Shaping a minibinder for a Nocardia STAS domain

A leucine on one helix of the target, a STAS domain-containing protein from Nocardia, sits among several hydrophobic side chains of the starting 80-residue minibinder. All structures and binding outcomes here come from a model, and none has been measured.

Target sequence: MNEPRSAILRVERRSQGSAVIVVVDGEVDLASAPLLKTGLAQARQEDPDVLVVDLTAVGFFGSAGLSLLAEASELDQRNSLRVVATGGPLRAIQLAAMDQILQVFVTVEAALGFSE

Starting binder: MLSKKEKAKEVLKEYSGDPKIVKNIDFDKAVEIVRSIKEKIGKPLKVSVSENRILLEDEEFVLILLEVEEGRWDLSLKDR

Folding the sequences together gives this model.
Amino acid sequence: MNEPRSAILRVERRSQGSAVIVVVDGEVDLASAPLLKTGLAQARQEDPDVLVVDLTAVGFFGSAGLSLLAEASELDQRNSLRVVATGGPLRAIQLAAMDQILQVFVTVEAALGFSE
Amino acid sequence: MLSKKEKAKEVLKEYSGDPKIVKNIDFDKAVEIVRSIKEKIGKPLKVSVSENRILLEDEEFVLILLEVEEGRWDLSLKDR
């Protein structure tokens, strides 16, 4: 039996030292964006030195997701926010010119400042 | 004097000679053109992305950025 795929978003938080990594998996649209917003708020309450938003497992990424990143950037008084994006989310960030206000990386390792 | 739609068409015409489409561009060129449109209309565009298609929307028009080959895109304008 074929069922249409529903838009499912999972938001998982992980800690690594003094960093919190918000791992986002699925599709970020108007219906799912509140789940991401909650995950970001919870991560911010931990007051991490670095807050990473990992979008590498995100397919669809629309204006609701971009708006959440902009809001997170506005709240980021400590300049702790780092966004990891490839593919579609990265293209969206670039087309919206948000790469001018966000710290964008292509790997979590880079976002955490690990040089090799 | 010009509507946002006419301003967007003016930009596309500057890049391709066609007010409705610019064909076979790389993504950096697409970003350049979209930024020019944003500057001309003075307002941001609503962006949404899926596998091979990106929509950039205004109340008067929609830009469709379609990947036609790996790394090659067509940028077109449709009326609302």

That leucine is target L95. Nearby, the binder's second strand pairs with the target backbone at F61 and S63. Below, mutated residues are always the binder's, and the partners they contact are the target's. Each variant is made from, and compared with, the best design so far, which changes only where stated.

Q: Strand residue V47 contacts S63, L66 and A92, V49 contacts F61, G88 and A92, and W73 rests against R91. Do V47W, V49M and W73E together strengthen or weaken the predicted complex?

A: They weaken it greatly, and no reliable pose emerges. Larger side chains may crowd the paired strand, though losing the tryptophan could also be responsible.

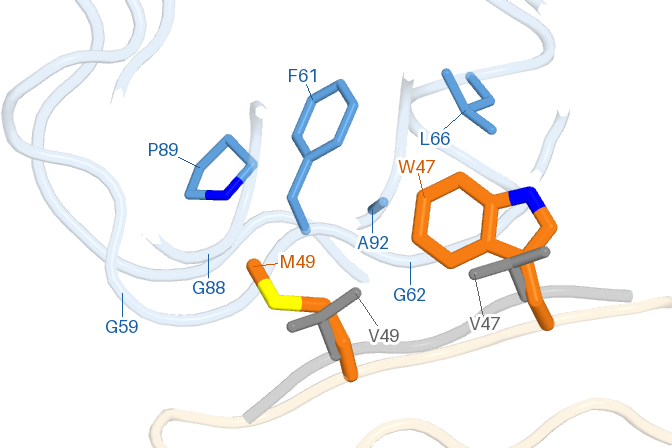
V47W and V49M near target F61, L66, G88 and A92, with old side chains gray, new ones orange and target residues blue. Here and below, any dashes link polar atoms that lie close in one sampled model; only those that persist from model to model count as bonds in the text.

Q: F27, on the second helix, meets R91, Q94 and L95, while A30 has no steady partner. V47 pairs with S63, and L65 touches L95. Is predicted binding better after F27R, A30R, V47I and L65R?

A: No, it is worse, and the pose is uncertain. The arginines probably suit neither the oily L95 nor the positive R91.

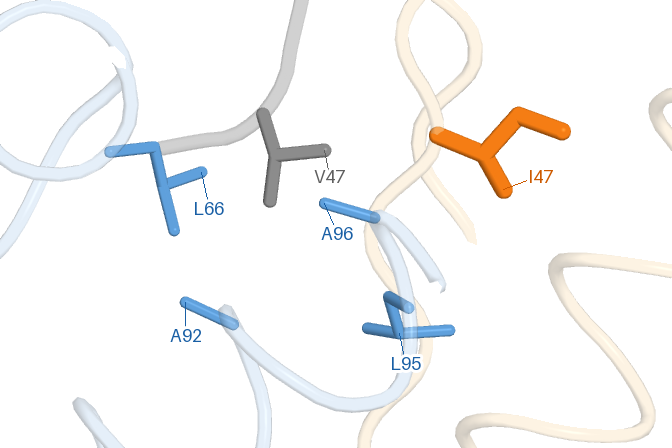
V47I, overlaid on the earlier pose, near target L66, A92, L95 and A96.

Q: F27 lies against L95, R35 forms a salt bridge with D99, V49 pairs with F61, and E67 grazes R91. Is predicted binding lost with F27Y, R35Y, V49N and E67Q?

A: Yes, it declines sharply, with no dependable pose. Removing the bridging charge and putting polar groups into hydrophobic contacts are both plausible causes.

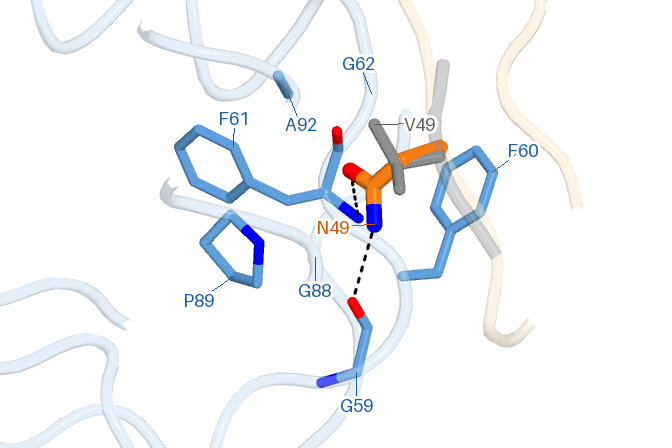
V49N near target F61, G88 and A92.

Q: V31 brushes Q94 and L95, K38 brushes A96 and A97, and I54 rests on R91 and L95. Are V31S, K38Y and I54W likely to reinforce the interaction?

A: No, they likely undermine it, and the model cannot place the binder securely. Tryptophan may be too bulky beside L95, but its effect is not isolated.

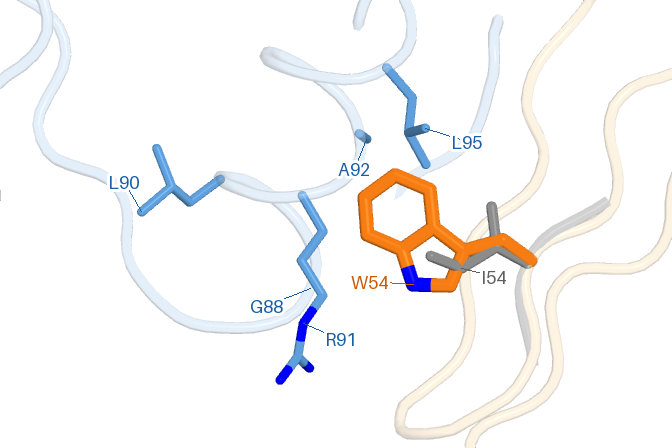
I54W, overlaid on the earlier pose, near target R91, A92 and L95.

Q: S50, on the pairing strand, just reaches F60. What is the likely effect of S50D?

A: Likely no real change in binding. Aspartate makes fuller contact with F60, but a carboxylate presumably offers an aromatic ring little.

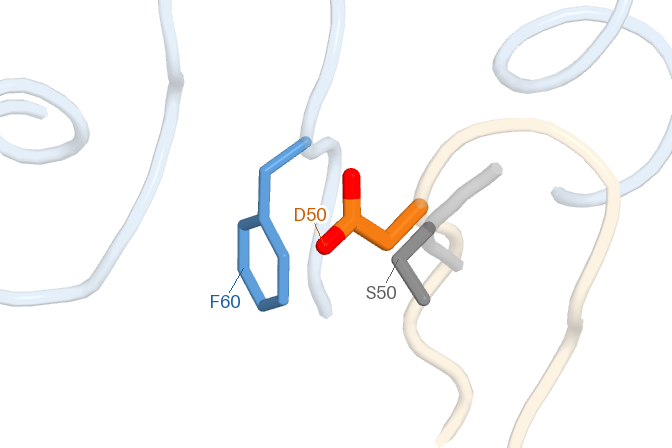
S50D beside target F60.

Q: F27 spans R91, Q94 and L95. Should F27V be considered a gain-of-binding variant?

A: No, it is predicted to lose binding, and its pose is unclear. Valine is probably too short to cover the surface that the ring reaches.

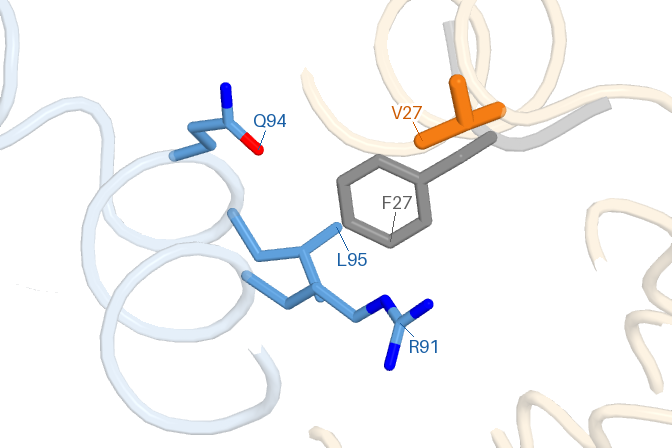
F27V, overlaid on the earlier pose, near target R91, Q94 and L95.

Q: K46, on the pairing strand, leans on S63. Does K46A strengthen or weaken the modelled complex?

A: It does neither. Alanine hardly reaches S63, suggesting that the lysine's contact contributes little.

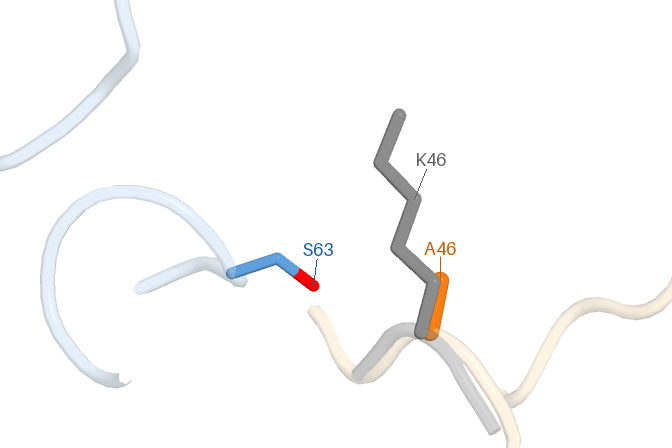
K46A beside target S63.

Q: A30, on the second helix, has no regular contact with the target. Is predicted binding better after A30V?

A: Not better; it is about the same. Valine only skims L95, probably burying too little surface to matter.

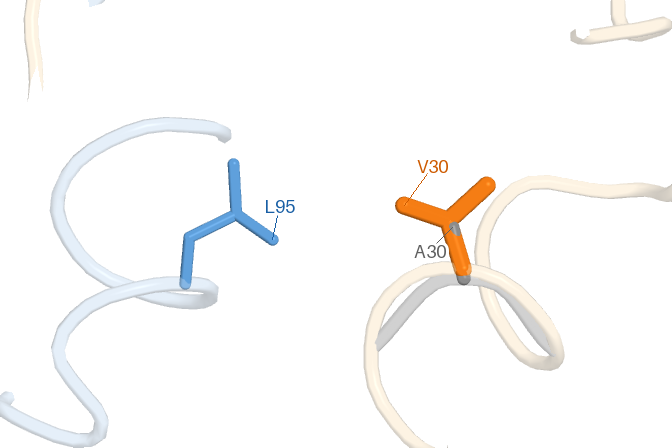
A30V beside target L95.

Q: W73, on the last strand, lies against R91. Is predicted binding lost with W73D?

A: Yes, it falls steeply, leaving no trustworthy pose. An opposite charge apparently cannot replace the broad ring, which can shelter arginine's chain and attract its positive end.

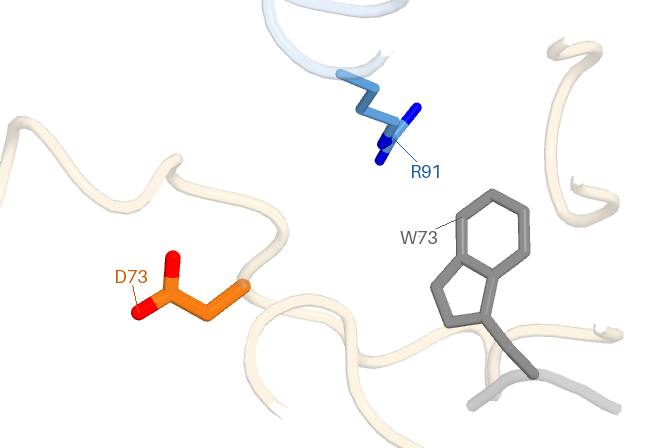
W73D, overlaid on the earlier pose, beside target R91.

Q: V31 makes light contact with Q94 and L95. Is V31I likely to reinforce the interaction?

A: No, it likely leaves it as is. Isoleucine settles against Q94, but extra carbon beside this polar residue seems to earn little.

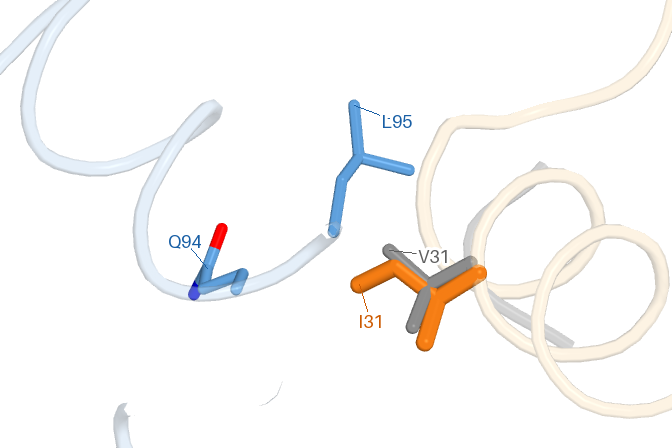
V31I near target Q94 and L95.

Q: V49 pairs with F61 and touches G88 and A92, S50 grazes F60, and L55 has no steady partner. What is the likely effect of V49A, S50R and L55S?

A: Likely a large gain in binding, and all three carry forward. A49 keeps the F61 backbone hydrogen bond and the G88 contact, while R50 lies on F60 and forms a salt bridge with target E27. S55 stays clear of the target, and V47 loses touch with L66. A closer fit and the new charge pair may both help.

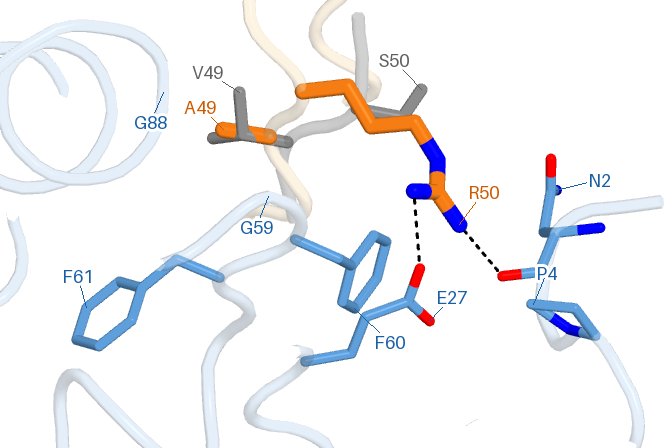
V49A and S50R near target E27, F60, F61 and G88.

Q: S48, on the pairing strand, sits against F60. Should S48A be considered a gain-of-binding variant?

A: Yes, it gains predicted binding and becomes the best design so far. Alanine keeps the F60 contact, and V47 regains L66. A methyl group probably suits the ring better than a hydroxyl does.

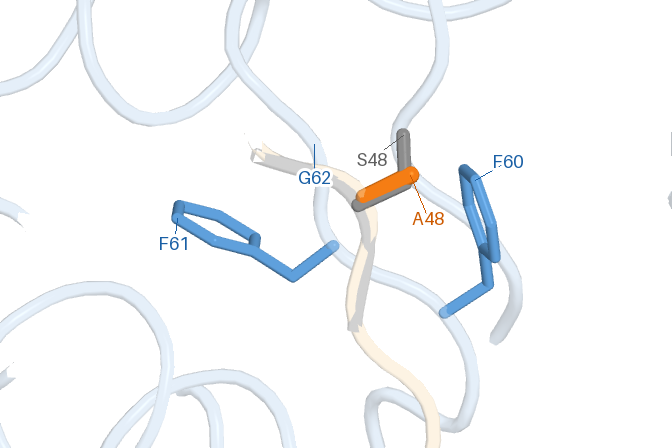
S48A near target F60, F61 and G62.

Q: A49 bonds to the F61 backbone and nestles against G88. Does the reversion A49V strengthen or weaken the predicted complex?

A: It weakens it greatly. The hydrogen bond survives and valine adds contact with F61, so more contact need not help. The space by G88 probably fits only a very small side chain, which supports a role for alanine in the earlier gain.

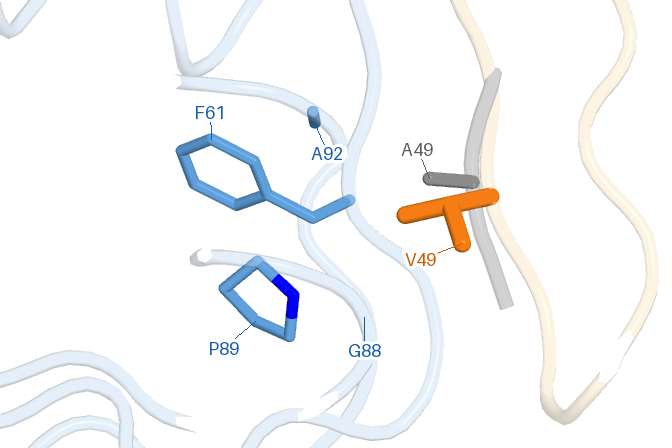
A49V near target F61, G88 and A92.

Q: K38 hydrogen-bonds to the L95 backbone, K46 grazes S63, and V47 bonds to S63 while touching L66 and A92. Is predicted binding better after K38N, K46M and V47H?

A: No, it is far worse, with no settled pose. A polar ring in the hydrophobic space at 47 is a plausible cause, though it is not tested alone.

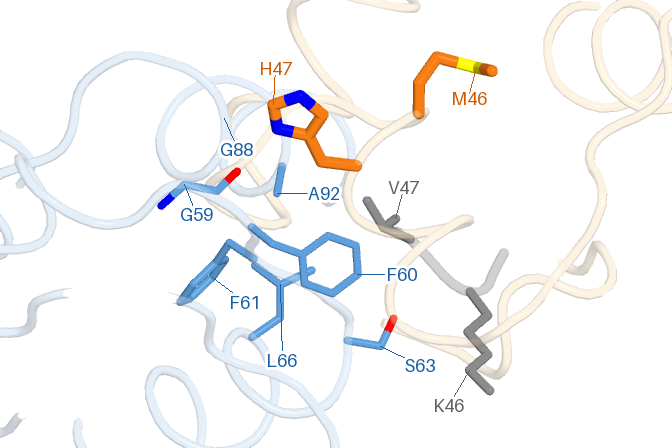
V47H and K46M, overlaid on the earlier pose, near target S63, L66 and A92.

Q: F27 and L65 both touch L95, and A49 sits against G88. Is predicted binding lost with F27D, A49L and L65Y?

A: Yes, it drops heavily, and the pose is unresolved. Losing the ring at 27 and enlarging 49 each echo an earlier loss, so the tyrosine cannot be judged.

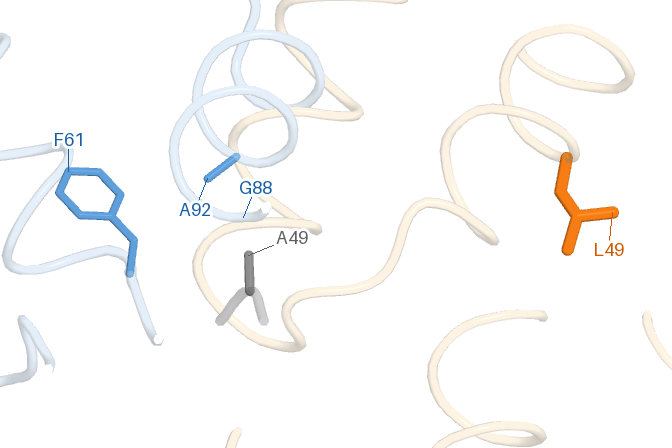
A49L, overlaid on the earlier pose, near target F61, G88 and A92.

Q: K38 bonds to the L95 backbone and K46 brushes S63, while loop residue D26 and strand residue D79 have no steady partners. Are D26P, K38T, K46F and D79E likely to reinforce the interaction?

A: Yes, they likely reinforce it, and all four carry forward. F46 rests on S63, while P26, T38 and E79 make no lasting contact. F27 leaves Q94, but R35 now engages the Q94 backbone, A97 and D99. That shift may explain the gain, though no single mutation can be credited.

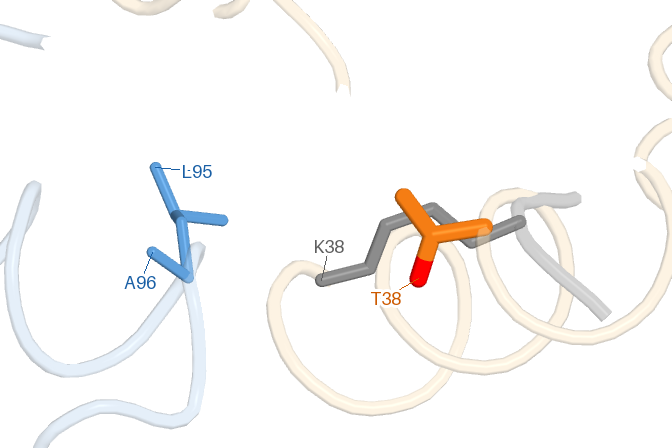
K38T near target L95 and A96.

Q: V47 hydrogen-bonds to S63 and touches G62, L66 and A92. What is the likely effect of V47I alone?

A: Likely no real change in binding. Isoleucine keeps the S63 bonds and trades G62 for L95 and A96. Either branched side chain seems to fit, so the arginines probably caused the earlier loss involving V47I.

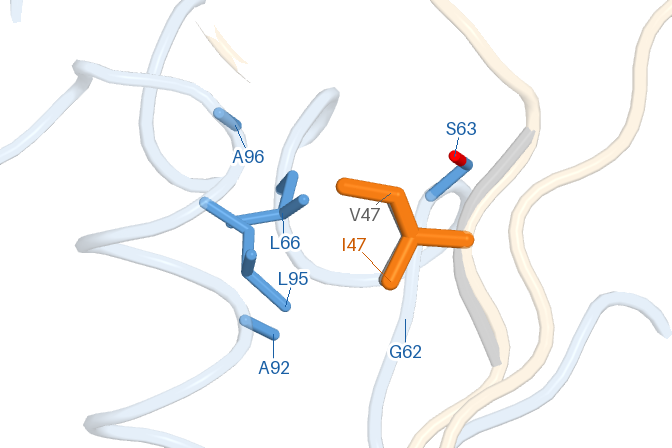
V47I near target S63, L66, A92, L95 and A96.

Q: A49 touches G88, R50 engages E27 and F60, and W73 lies against R91. Should A49S, R50N and W73Y together be considered a gain-of-binding variant?

A: No, predicted binding falls greatly. S49 adds a hydrogen bond to the G88 backbone, but N50 loses the E27 salt bridge and Y73 only skims R91. Binder E51 also loses its salt bridge with R91. These losses probably outweigh the new bond.

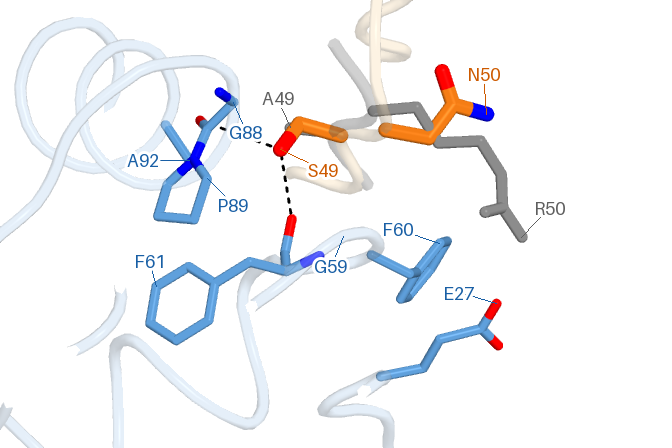
A49S and R50N near target E27, F60, F61 and G88.

Q: R35, on the second helix, bonds to the Q94 backbone, touches A97 and forms a salt bridge with D99. Does R35F strengthen or weaken the predicted complex?

A: It weakens it severely, and no convincing pose remains. Phenylalanine can supply neither the charge nor the hydrogen bond, which likely explains the loss.

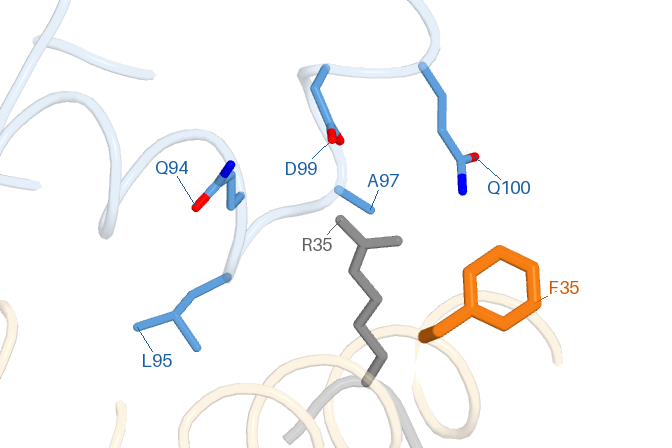
R35F near target Q94, A97 and D99.

The best design overall carries D26P, K38T, K46F, S48A, V49A, S50R, L55S and D79E. Its modelled interface is confident, and it is predicted to bind far better than the start.

Final binder: MLSKKEKAKEVLKEYSGDPKIVKNIPFDKAVEIVRSITEKIGKPLFVAARENRISLEDEEFVLILLEVEEGRWDLSLKER

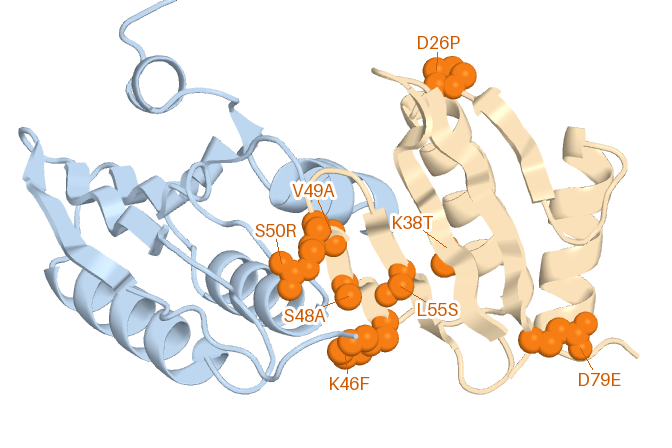
The final complex, with the target pale blue, the binder pale orange and side chains that differ from the start as orange spheres.

The predictions favor a binder strand that pairs with target F61 and S63, using valine or isoleucine at 47 and alanine at 48 and 49. They favor hydrophobic cover for target L95 from binder F27, V31, V34, I54, L56 and L65, and a broad ring, W73, against target R91. Around this core, binder R35, R50 and E51 pair with target D99, E27 and R91 respectively, although only R35 is tested alone.

The clearest things to avoid are bulk at 49, a small side chain at 27 or 73, and loss of the arginine at 35. Combined variants also caution against rings at 47 and charged side chains beside L95. Slightly larger hydrophobic residues at 30 or 31 bring no predicted benefit.